# Designing a nanobody against the toxin RelE

The target is the bacterial addiction module toxin RelE.

Target sequence: MRIVNRQITDQAKRKYTDCKKSINCWITECEKVIWNTTQDIKNKYRTASFLHNNIVIFNIKGNTYRLVIKVAYKNKTVYIIWFGTHEDYQKKDWEKADKGATDE

Starting nanobody, numbered sequentially like the target: QVQLQESGGGLVQAGGSLRLSCAASGTIFSNVGMGWYRQAPGKERELVAGIYLFDVKSYADSVKSRFTISRDNAKNTVYLQMNSLKPEDTAVYYCAAEIGLTGEPDYWGQGTQVTVSS

In silico complex, binder last:
Amino acid sequence: MRIVNRQITDQAKRKYTDCKKSINCWITECEKVIWNTTQDIKNKYRTASFLHNNIVIFNIKGNTYRLVIKVAYKNKTVYIIWFGTHEDYQKKDWEKADKGATDE
Amino acid sequence: QVQLQESGGGLVQAGGSLRLSCAASGTIFSNVGMGWYRQAPGKERELVAGIYLFDVKSYADSVKSRFTISRDNAKNTVYLQMNSLKPEDTAVYYCAAEIGLTGEPDYWGQGTQVTVSS
């Protein structure tokens, strides 16, 4: 997959120095593969969460960090949306916003 | 540098509606998270709603289904539609921008007062 918005993960590696190897590993794996469906992601990233509009949330460095992306399957592109701690991720309530908001 | 200008606050009766606007100016980044926060007297500032790339949205549980965040990318403006307002919604509402998209907001507006009377 081609990765867009890498400045977000670059900043995350500077801010959260303990996740640098885990982020680099995810980037390398993502660049080596083509995802055609959500199942292709599930097969490798069993703990990933899937929201509406092709939003995927990865666990980075065990359960310590969250990476939020959007997948454009036709364009074979991943857009980095957000990266942060598990605590900061929970404060944003991402999963609940997709379940019953007027925008659904 | 980003500058944020809120508007649309005021006094409203319970059950009423308000629409807040936040215009962003200065050095505008295409990859920016925008949000609305509020602070009531004696309370900590809390997230109300956030909007991110591709209109990925988040809402506090207390405002879910009553408030709607939206964005006009052409105007660099974010909106908060507040319906079915309650006295508990009384607070100063702040627009905020998260340029780094790695945690907390980097820029804050000056705030707009929202007062909901019973």
């Amino acid at each position: 997959m081609r990765i867009v918005n890498r400045q977000i993960t670059d900043q995350a590696k500077r801010k959260y120095t303990d996740c640098k190897k885990s982020i680099n590993c995810w980037i390398t794996e993502c660049e080596k593969v083509i995802w055609n469906t959500t199942q292709d992601i599930k097969n490798k990233y069993r703990t990933a969460s899937f929201l509406h509009n092709n939003i995927v949330i990865f666990n980075i460095k065990g359960n310590t960090y969250r990476l939020v992306i959007k997948v454009a399957y036709k364009n074979k592109t991943v857009y980095i949306i957000w990266f942060g701690t598990h605590e900061d991720y929970q404060k944003k309530d991402w999963e609940k916003a997709d379940k019953g908001a007027t925008d659904e | 540098q980003v500058q944020l200008q809120e508007s649309g606050g005021g006094l409203v009766q319970a059950g009423g509606s308000l629409r807040l606007s936040c215009a962003a100016s200065g050095t505008i980044f295409s990859n920016v998270g925008m949000g609305w926060y509020r602070q009531a007297p004696g309370k900590e500032r809390e997230l109300v709603a956030g909007i991110y790339l591709f209109d990925v949205k988040s809402y506090a549980d207390s405002v879910k289904s009553r408030f709607t965040i939206s964005r006009d990318n052409a105007k660099n403006t974010v909106y908060l539609q507040m319906n079915s307002l309650k006295p508990e919604d009384t607070a100063v509402y702040y627009c905020a921008a998260e340029i780094g998209l790695t945690g907390e907001p980097d820029y804050w507006g000056q705030g707009t007062q929202v007062t909901v009377s019973s």

All structures and binding effects here come from computation, not from experiment.

## Step 1: N31T, L53F, E98Q

Q: The starting nanobody is the working design, and it has no reliable placement on the target, so its residues have no known partners. What follows from N31T in CDR1, L53F in CDR2 and E98Q in CDR3?

A: The variant is expected to be a weaker binder. Its placement is also uncertain, so contacts cannot explain why.

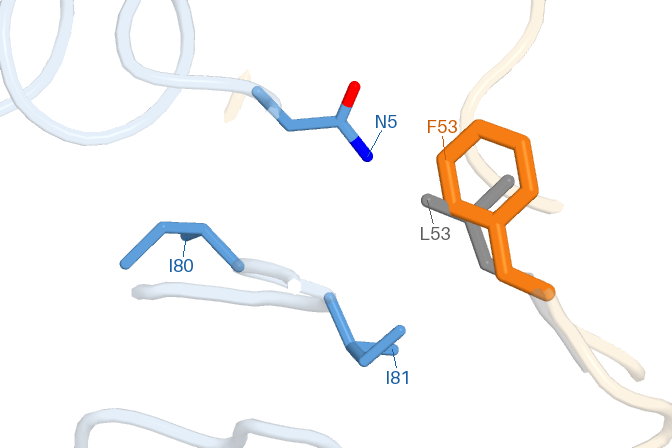
L53F near target N5, I80 and I81, with the old side chain gray, the new one orange and target residues blue. These views use one predicted model apiece and draw its polar contacts as dashes; a bond that most other predictions lack is treated as absent in the text.

## Step 2: N31H, L53H, K57S, T102F

Q: Still without known contacts, what happens with N31H in CDR1, L53H and K57S in CDR2, and T102F in CDR3?

A: Weaker binding is predicted. The swaps add rings and remove a positive charge, but no dependable pose emerges to show which matters.

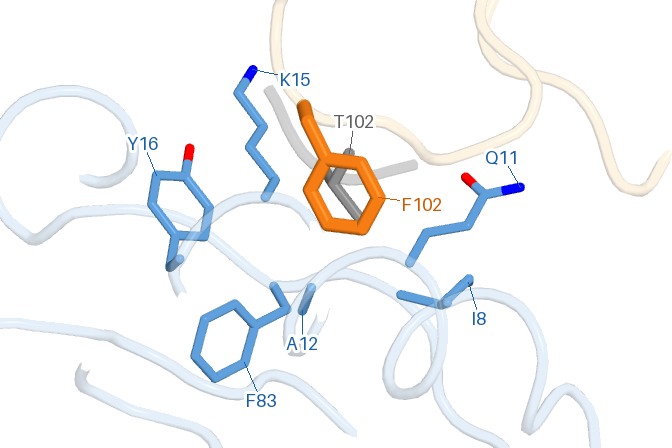
T102F with target I8, Q11, A12 and Y16.

## Step 3: L53Y, F54Y, S58M, G100E

Q: CDR2 takes L53Y, F54Y and S58M, while G100E puts an acid in CDR3. None of the old residues has an established partner. How does this compare?

A: This is expected to be a weaker binder than the start. Its position on the target stays unresolved, as does the cause.

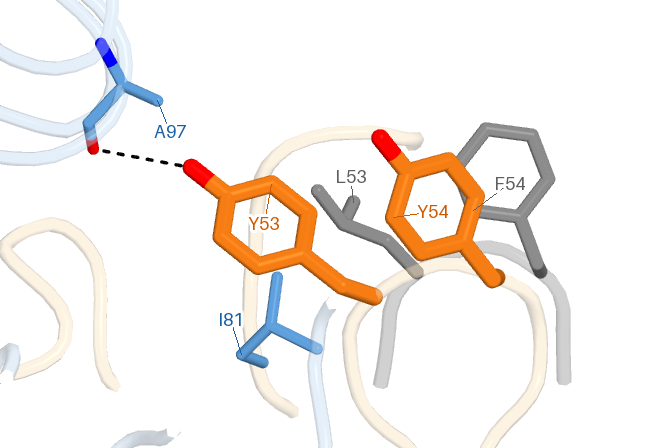
F54Y and L53Y with target I81 and A97, the old binder laid onto the new pose.

## Step 4: G103D

Q: G103D replaces a flexible CDR3 glycine, whose contacts are unknown, with a negatively charged aspartate. What does it do alone?

A: Predicted binding weakens, again without a trustworthy pose. The added charge or lost flexibility could be responsible, but no contacts show this.

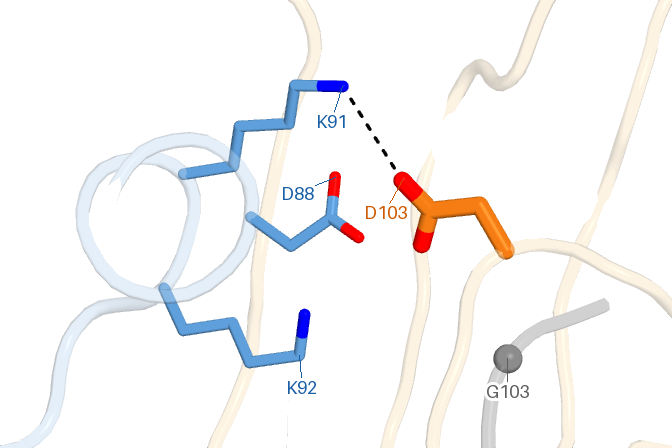
G103D with target D88, K91 and K92, the old binder laid onto the new pose.

## Step 5: E104Q

Q: E104Q turns a CDR3 glutamate, also without known partners, into a neutral amide of similar size. What is the effect?

A: The nanobody is expected to be a stronger binder, and it now settles into a credible pose. Q104 rests against target D88 and hydrogen-bonds to it. Glutamate would probably repel that aspartate, whereas glutamine can donate a hydrogen bond. E104Q enters the working design.

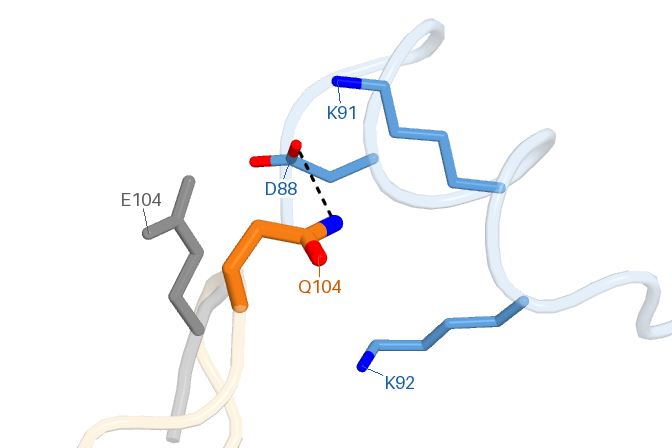
E104Q with target D88, K91 and K92.

## Step 6: N31D, L53P, E98Y, P105E

Q: In CDR1, N31 hydrogen-bonds to target Q7, and in CDR2, L53 grazes target N5, I80 and I81. In CDR3, E98 hydrogen-bonds to target W82 and forms a salt bridge with target K92, which P105 brushes. What do N31D, L53P, E98Y and P105E do?

A: A much weaker binder is expected, and the pose becomes uncertain. Tyrosine cannot keep the salt bridge, a plausible cost, though the blame cannot be assigned to one swap.

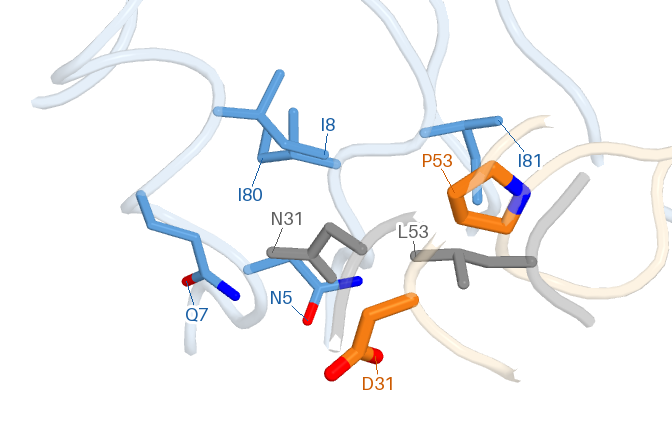
N31D and L53P near target N5, Q7 and I81, the variant laid onto the earlier pose.

## Step 7: V56I

Q: V56 in CDR2 lies against target I55 and W94. How does V56I, which adds one carbon, fare?

A: It is expected to be a weaker binder, with no reliable placement. Isoleucine is chemically reasonable beside these hydrophobic residues, and the contacts leave the loss unexplained.

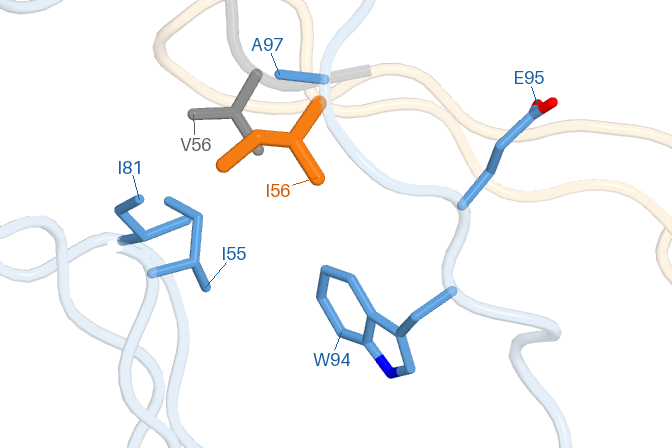
V56I with target I55, I81 and W94.

## Step 8: V56L, T102L, G103W

Q: V56 meets target I55 and W94. In CDR3, T102 sits against target Q11 and A12 and has a backbone hydrogen bond with target Y16, while G103 has one with target K92. What comes of V56L, T102L and G103W?

A: Modelled binding is far weaker, and the pose is lost. All three side chains grow, so crowding is possible, particularly where tryptophan replaces a glycine lying close to the target.

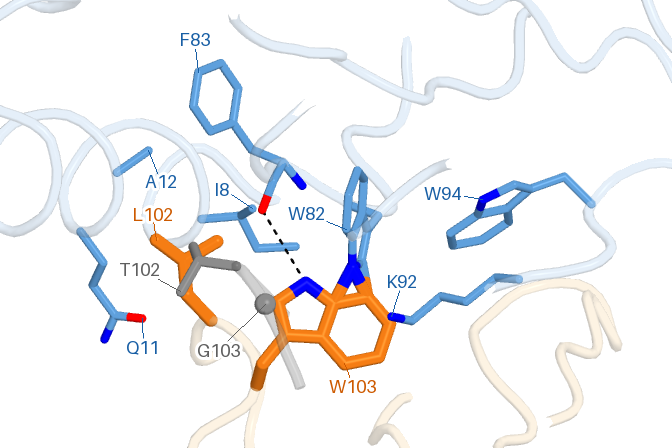
T102L and G103W with target Q11, A12, W82 and K92.

## Step 9: F29V, L53R, S58N, L101F

Q: F29 in CDR1 has no lasting contact. In CDR2, L53 skims target N5, I80 and I81, and S58 hydrogen-bonds to the backbone of target K92. L101 in CDR3 nestles against target I8 and W82 and pairs backbones with target F83. What about F29V, L53R, S58N and L101F?

A: This variant is expected to be a far weaker binder and cannot be placed reliably. Disturbing S58 or L101 could break a hydrogen bond to the target's backbone, but this step cannot separate the swaps.

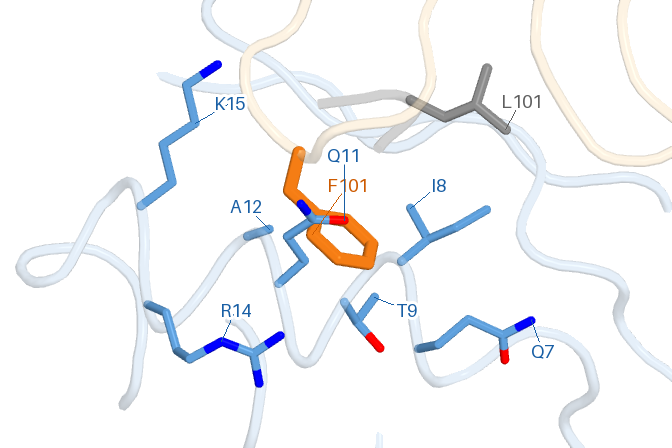
L101F near target I8, Q11 and A12, the variant laid onto the earlier pose.

## Step 10: S30V, G100Y, G103A

Q: S30 in CDR1 has no regular partner. In CDR3, G100 lightly touches target I8 and Q11, and G103 makes its backbone hydrogen bond with target K92. How do S30V, G100Y and G103A perform?

A: The prediction is weaker binding, with an uncertain pose. Replacing both glycines may restrict the shapes CDR3 can adopt, though neither swap is isolated here.

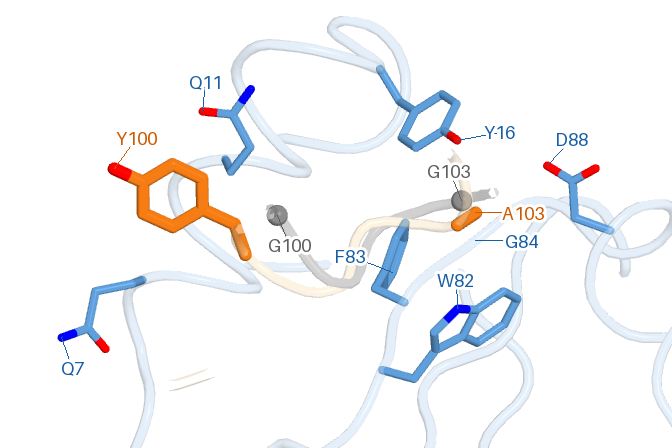
G103A and G100Y with target Q11, W82 and D88.

## Step 11: L101F

Q: L101 lies against target I8 and W82, its backbone bonded to that of target F83. What does L101F do by itself?

A: Alone, it is expected to make a much weaker binder, and the pose dissolves. Both residues are hydrophobic, so shape is the likely issue: a rigid ring may not fit while the backbones stay paired. This swap could also account for step 9.

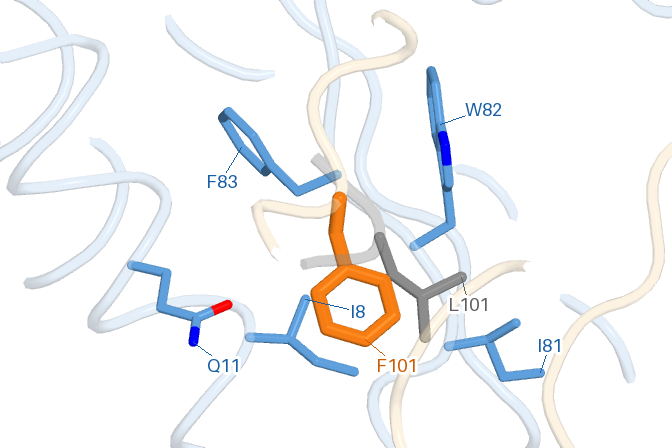
L101F with target I8, W82 and F83.

## Step 12: N31F

Q: N31 in CDR1 hydrogen-bonds to target Q7. What is the result of N31F?

A: Expected binding drops sharply, and no dependable pose remains. Phenylalanine's side chain cannot make that hydrogen bond, and its bulk may be awkward beside a polar glutamine.

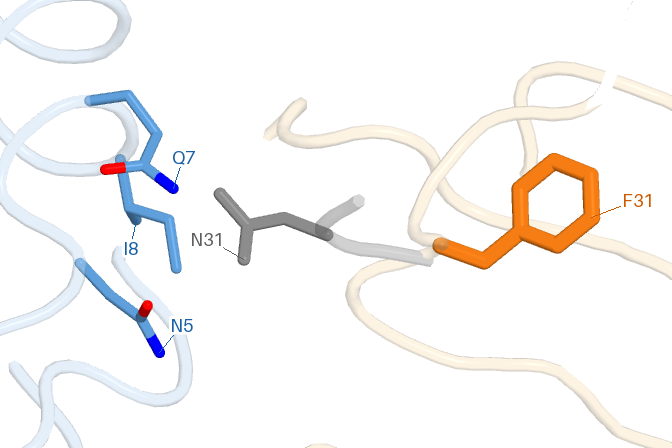
N31F near target N5, Q7 and I8, the variant laid onto the earlier pose.

## Step 13: F29V, L53P, V56I

Q: F29 makes no sustained contact, L53 grazes target N5, I80 and I81, and V56 leans on target I55 and W94. What happens when F29V, L53P and V56I come together?

A: The result is expected to be a much stronger binder, and all three swaps join the working design. I56 keeps valine's partners and also reaches target I81. P53 only brushes I81, V29 stays free, and framework L47 loses its contact with target K92.

V56I was unfavorable alone, so its effect seems to depend on its companions. Proline may shape CDR2 so that isoleucine fits, but no single swap can take the credit.

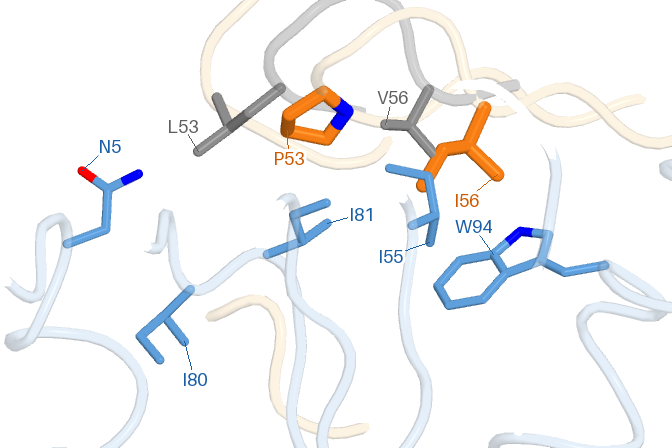
V56I and L53P with target I55, I81 and W94.

## Step 14: P53L, S58R, G100P

Q: P53 brushes target I81. S58 hydrogen-bonds to the backbone of target K92 and touches target D93, while G100 skims target I8 and Q11. Where do P53L, S58R and G100P lead?

A: They give what is expected to be a far weaker binder, with no settled pose. Restoring leucine may undo the CDR2 fit, arginine may be too long for serine's hydrogen bond, or proline may distort CDR3.

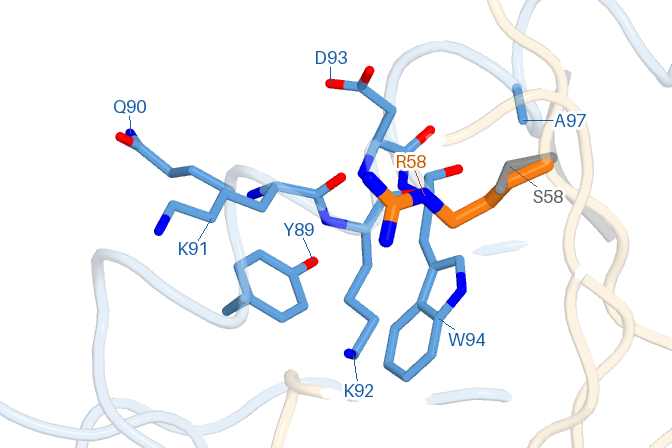
S58R near target K92, D93 and W94, the variant laid onto the earlier pose.

## Step 15: F54L

Q: F54 in CDR2 rests on target K70, Y79 and I81, all in strands. How does the smaller, still hydrophobic F54L compare?

A: Much weaker binding is predicted. L54 touches the same residues, while binder Y52 stops pressing against target K92 and binder L47 starts to. A flat ring probably covers this surface better than leucine does. Keeping the same partners need not mean keeping the same fit.

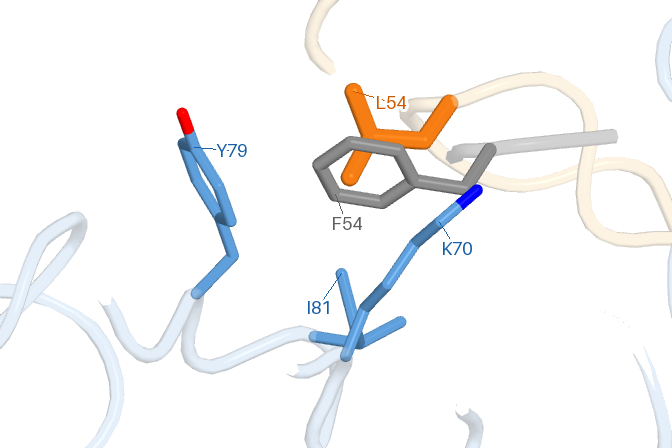
F54L with target K70, Y79 and I81.

## Step 16: D55N, Y59E, I99V, G100W

Q: D55 and Y59 in CDR2 and I99 in CDR3 have no persistent contacts, and G100 only grazes target I8 and Q11. What do D55N, Y59E, I99V and G100W bring?

A: A stronger binder is expected, and the working design takes all four. W100 lies against target Q11, E59 brushes target A97, and N55 and V99 remain unengaged. In the framework, L47 regains target K92 and D61 meets target K96.

Tryptophan's broad face may add useful contact, but it is not tested alone, and tyrosine here belonged to an unfavorable set in step 10.

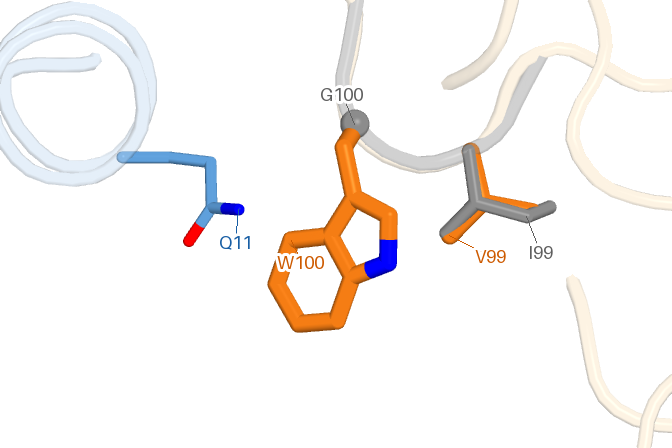
G100W and I99V with target Q11.

## Step 17: Y52G, L101A, T102L

Q: Y52 in CDR2 contacts target W82, K92 and W94 and hydrogen-bonds to K92. L101 meets target I8, W82 and F83. T102 sits against target Q11 and A12, with backbone hydrogen bonds involving target K15 and Y16. What follows from Y52G, L101A and T102L?

A: The variant is expected to be a much weaker binder, and its placement is unreliable. Glycine and alanine remove substantial packing surface, probably leaving gaps, though T102L may contribute too.

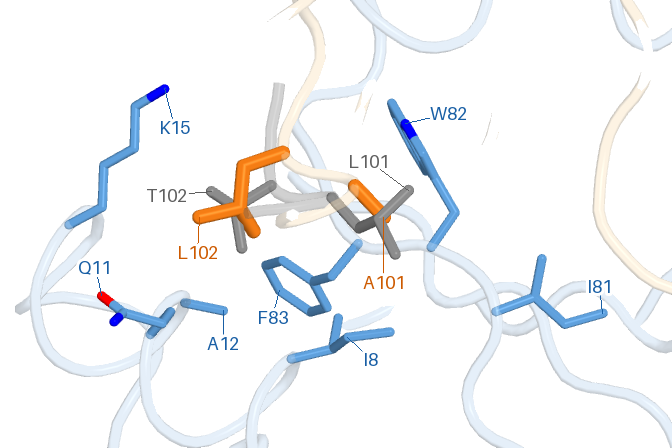
T102L and L101A with target I8, Q11, A12 and W82.

## What this target wants

The best design comes from step 16 and carries F29V, L53P, D55N, V56I, Y59E, I99V, G100W and E104Q. It has a confidently modelled interface and is expected to be a much stronger binder than the start.

Final sequence: QVQLQESGGGLVQAGGSLRLSCAASGTIVSNVGMGWYRQAPGKERELVAGIYPFNIKSEADSVKSRFTISRDNAKNTVYLQMNSLKPEDTAVYYCAAEVWLTGQPDYWGQGTQVTVSS

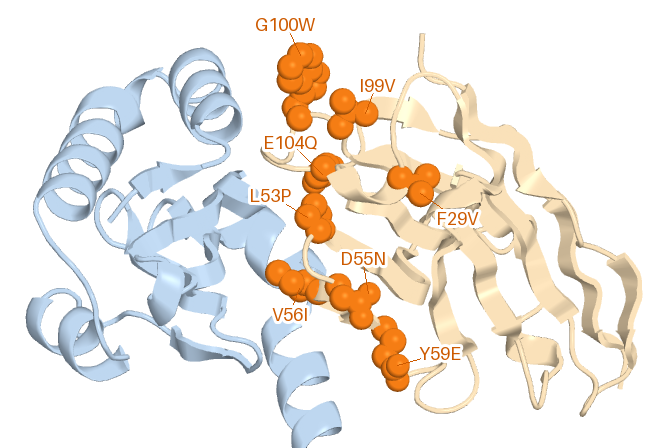
The final complex, with the target pale blue, the binder pale orange and side chains that differ from the start as orange spheres.

In CDR2, the predictions favor an aromatic F54 over target K70, Y79 and I81, and a hydrophobic I56 against target I55, I81 and W94, provided it comes with P53 and V29. Binder Y52 supplies a ring against target W82, K92 and W94, and the small, polar S58 bonds to the K92 backbone.

In CDR3, they favor leucine at 101 against target I8 and W82, and a neutral Q104 beside target D88. The best design also keeps an acidic E98 paired with target K92, a broad W100 on target Q11, and small T102 and G103 making backbone hydrogen bonds. Framework L47 touches target K92, and D61 forms a salt bridge with target K96.

Single swaps argue against phenylalanine at binder positions 31 and 101, leucine at 54, and acids at 103 and 104. Enlarging 58 or 102, removing the charge at 98 and stripping the ring from 52 also look unfavorable in the predictions, although those changes appear only in combinations.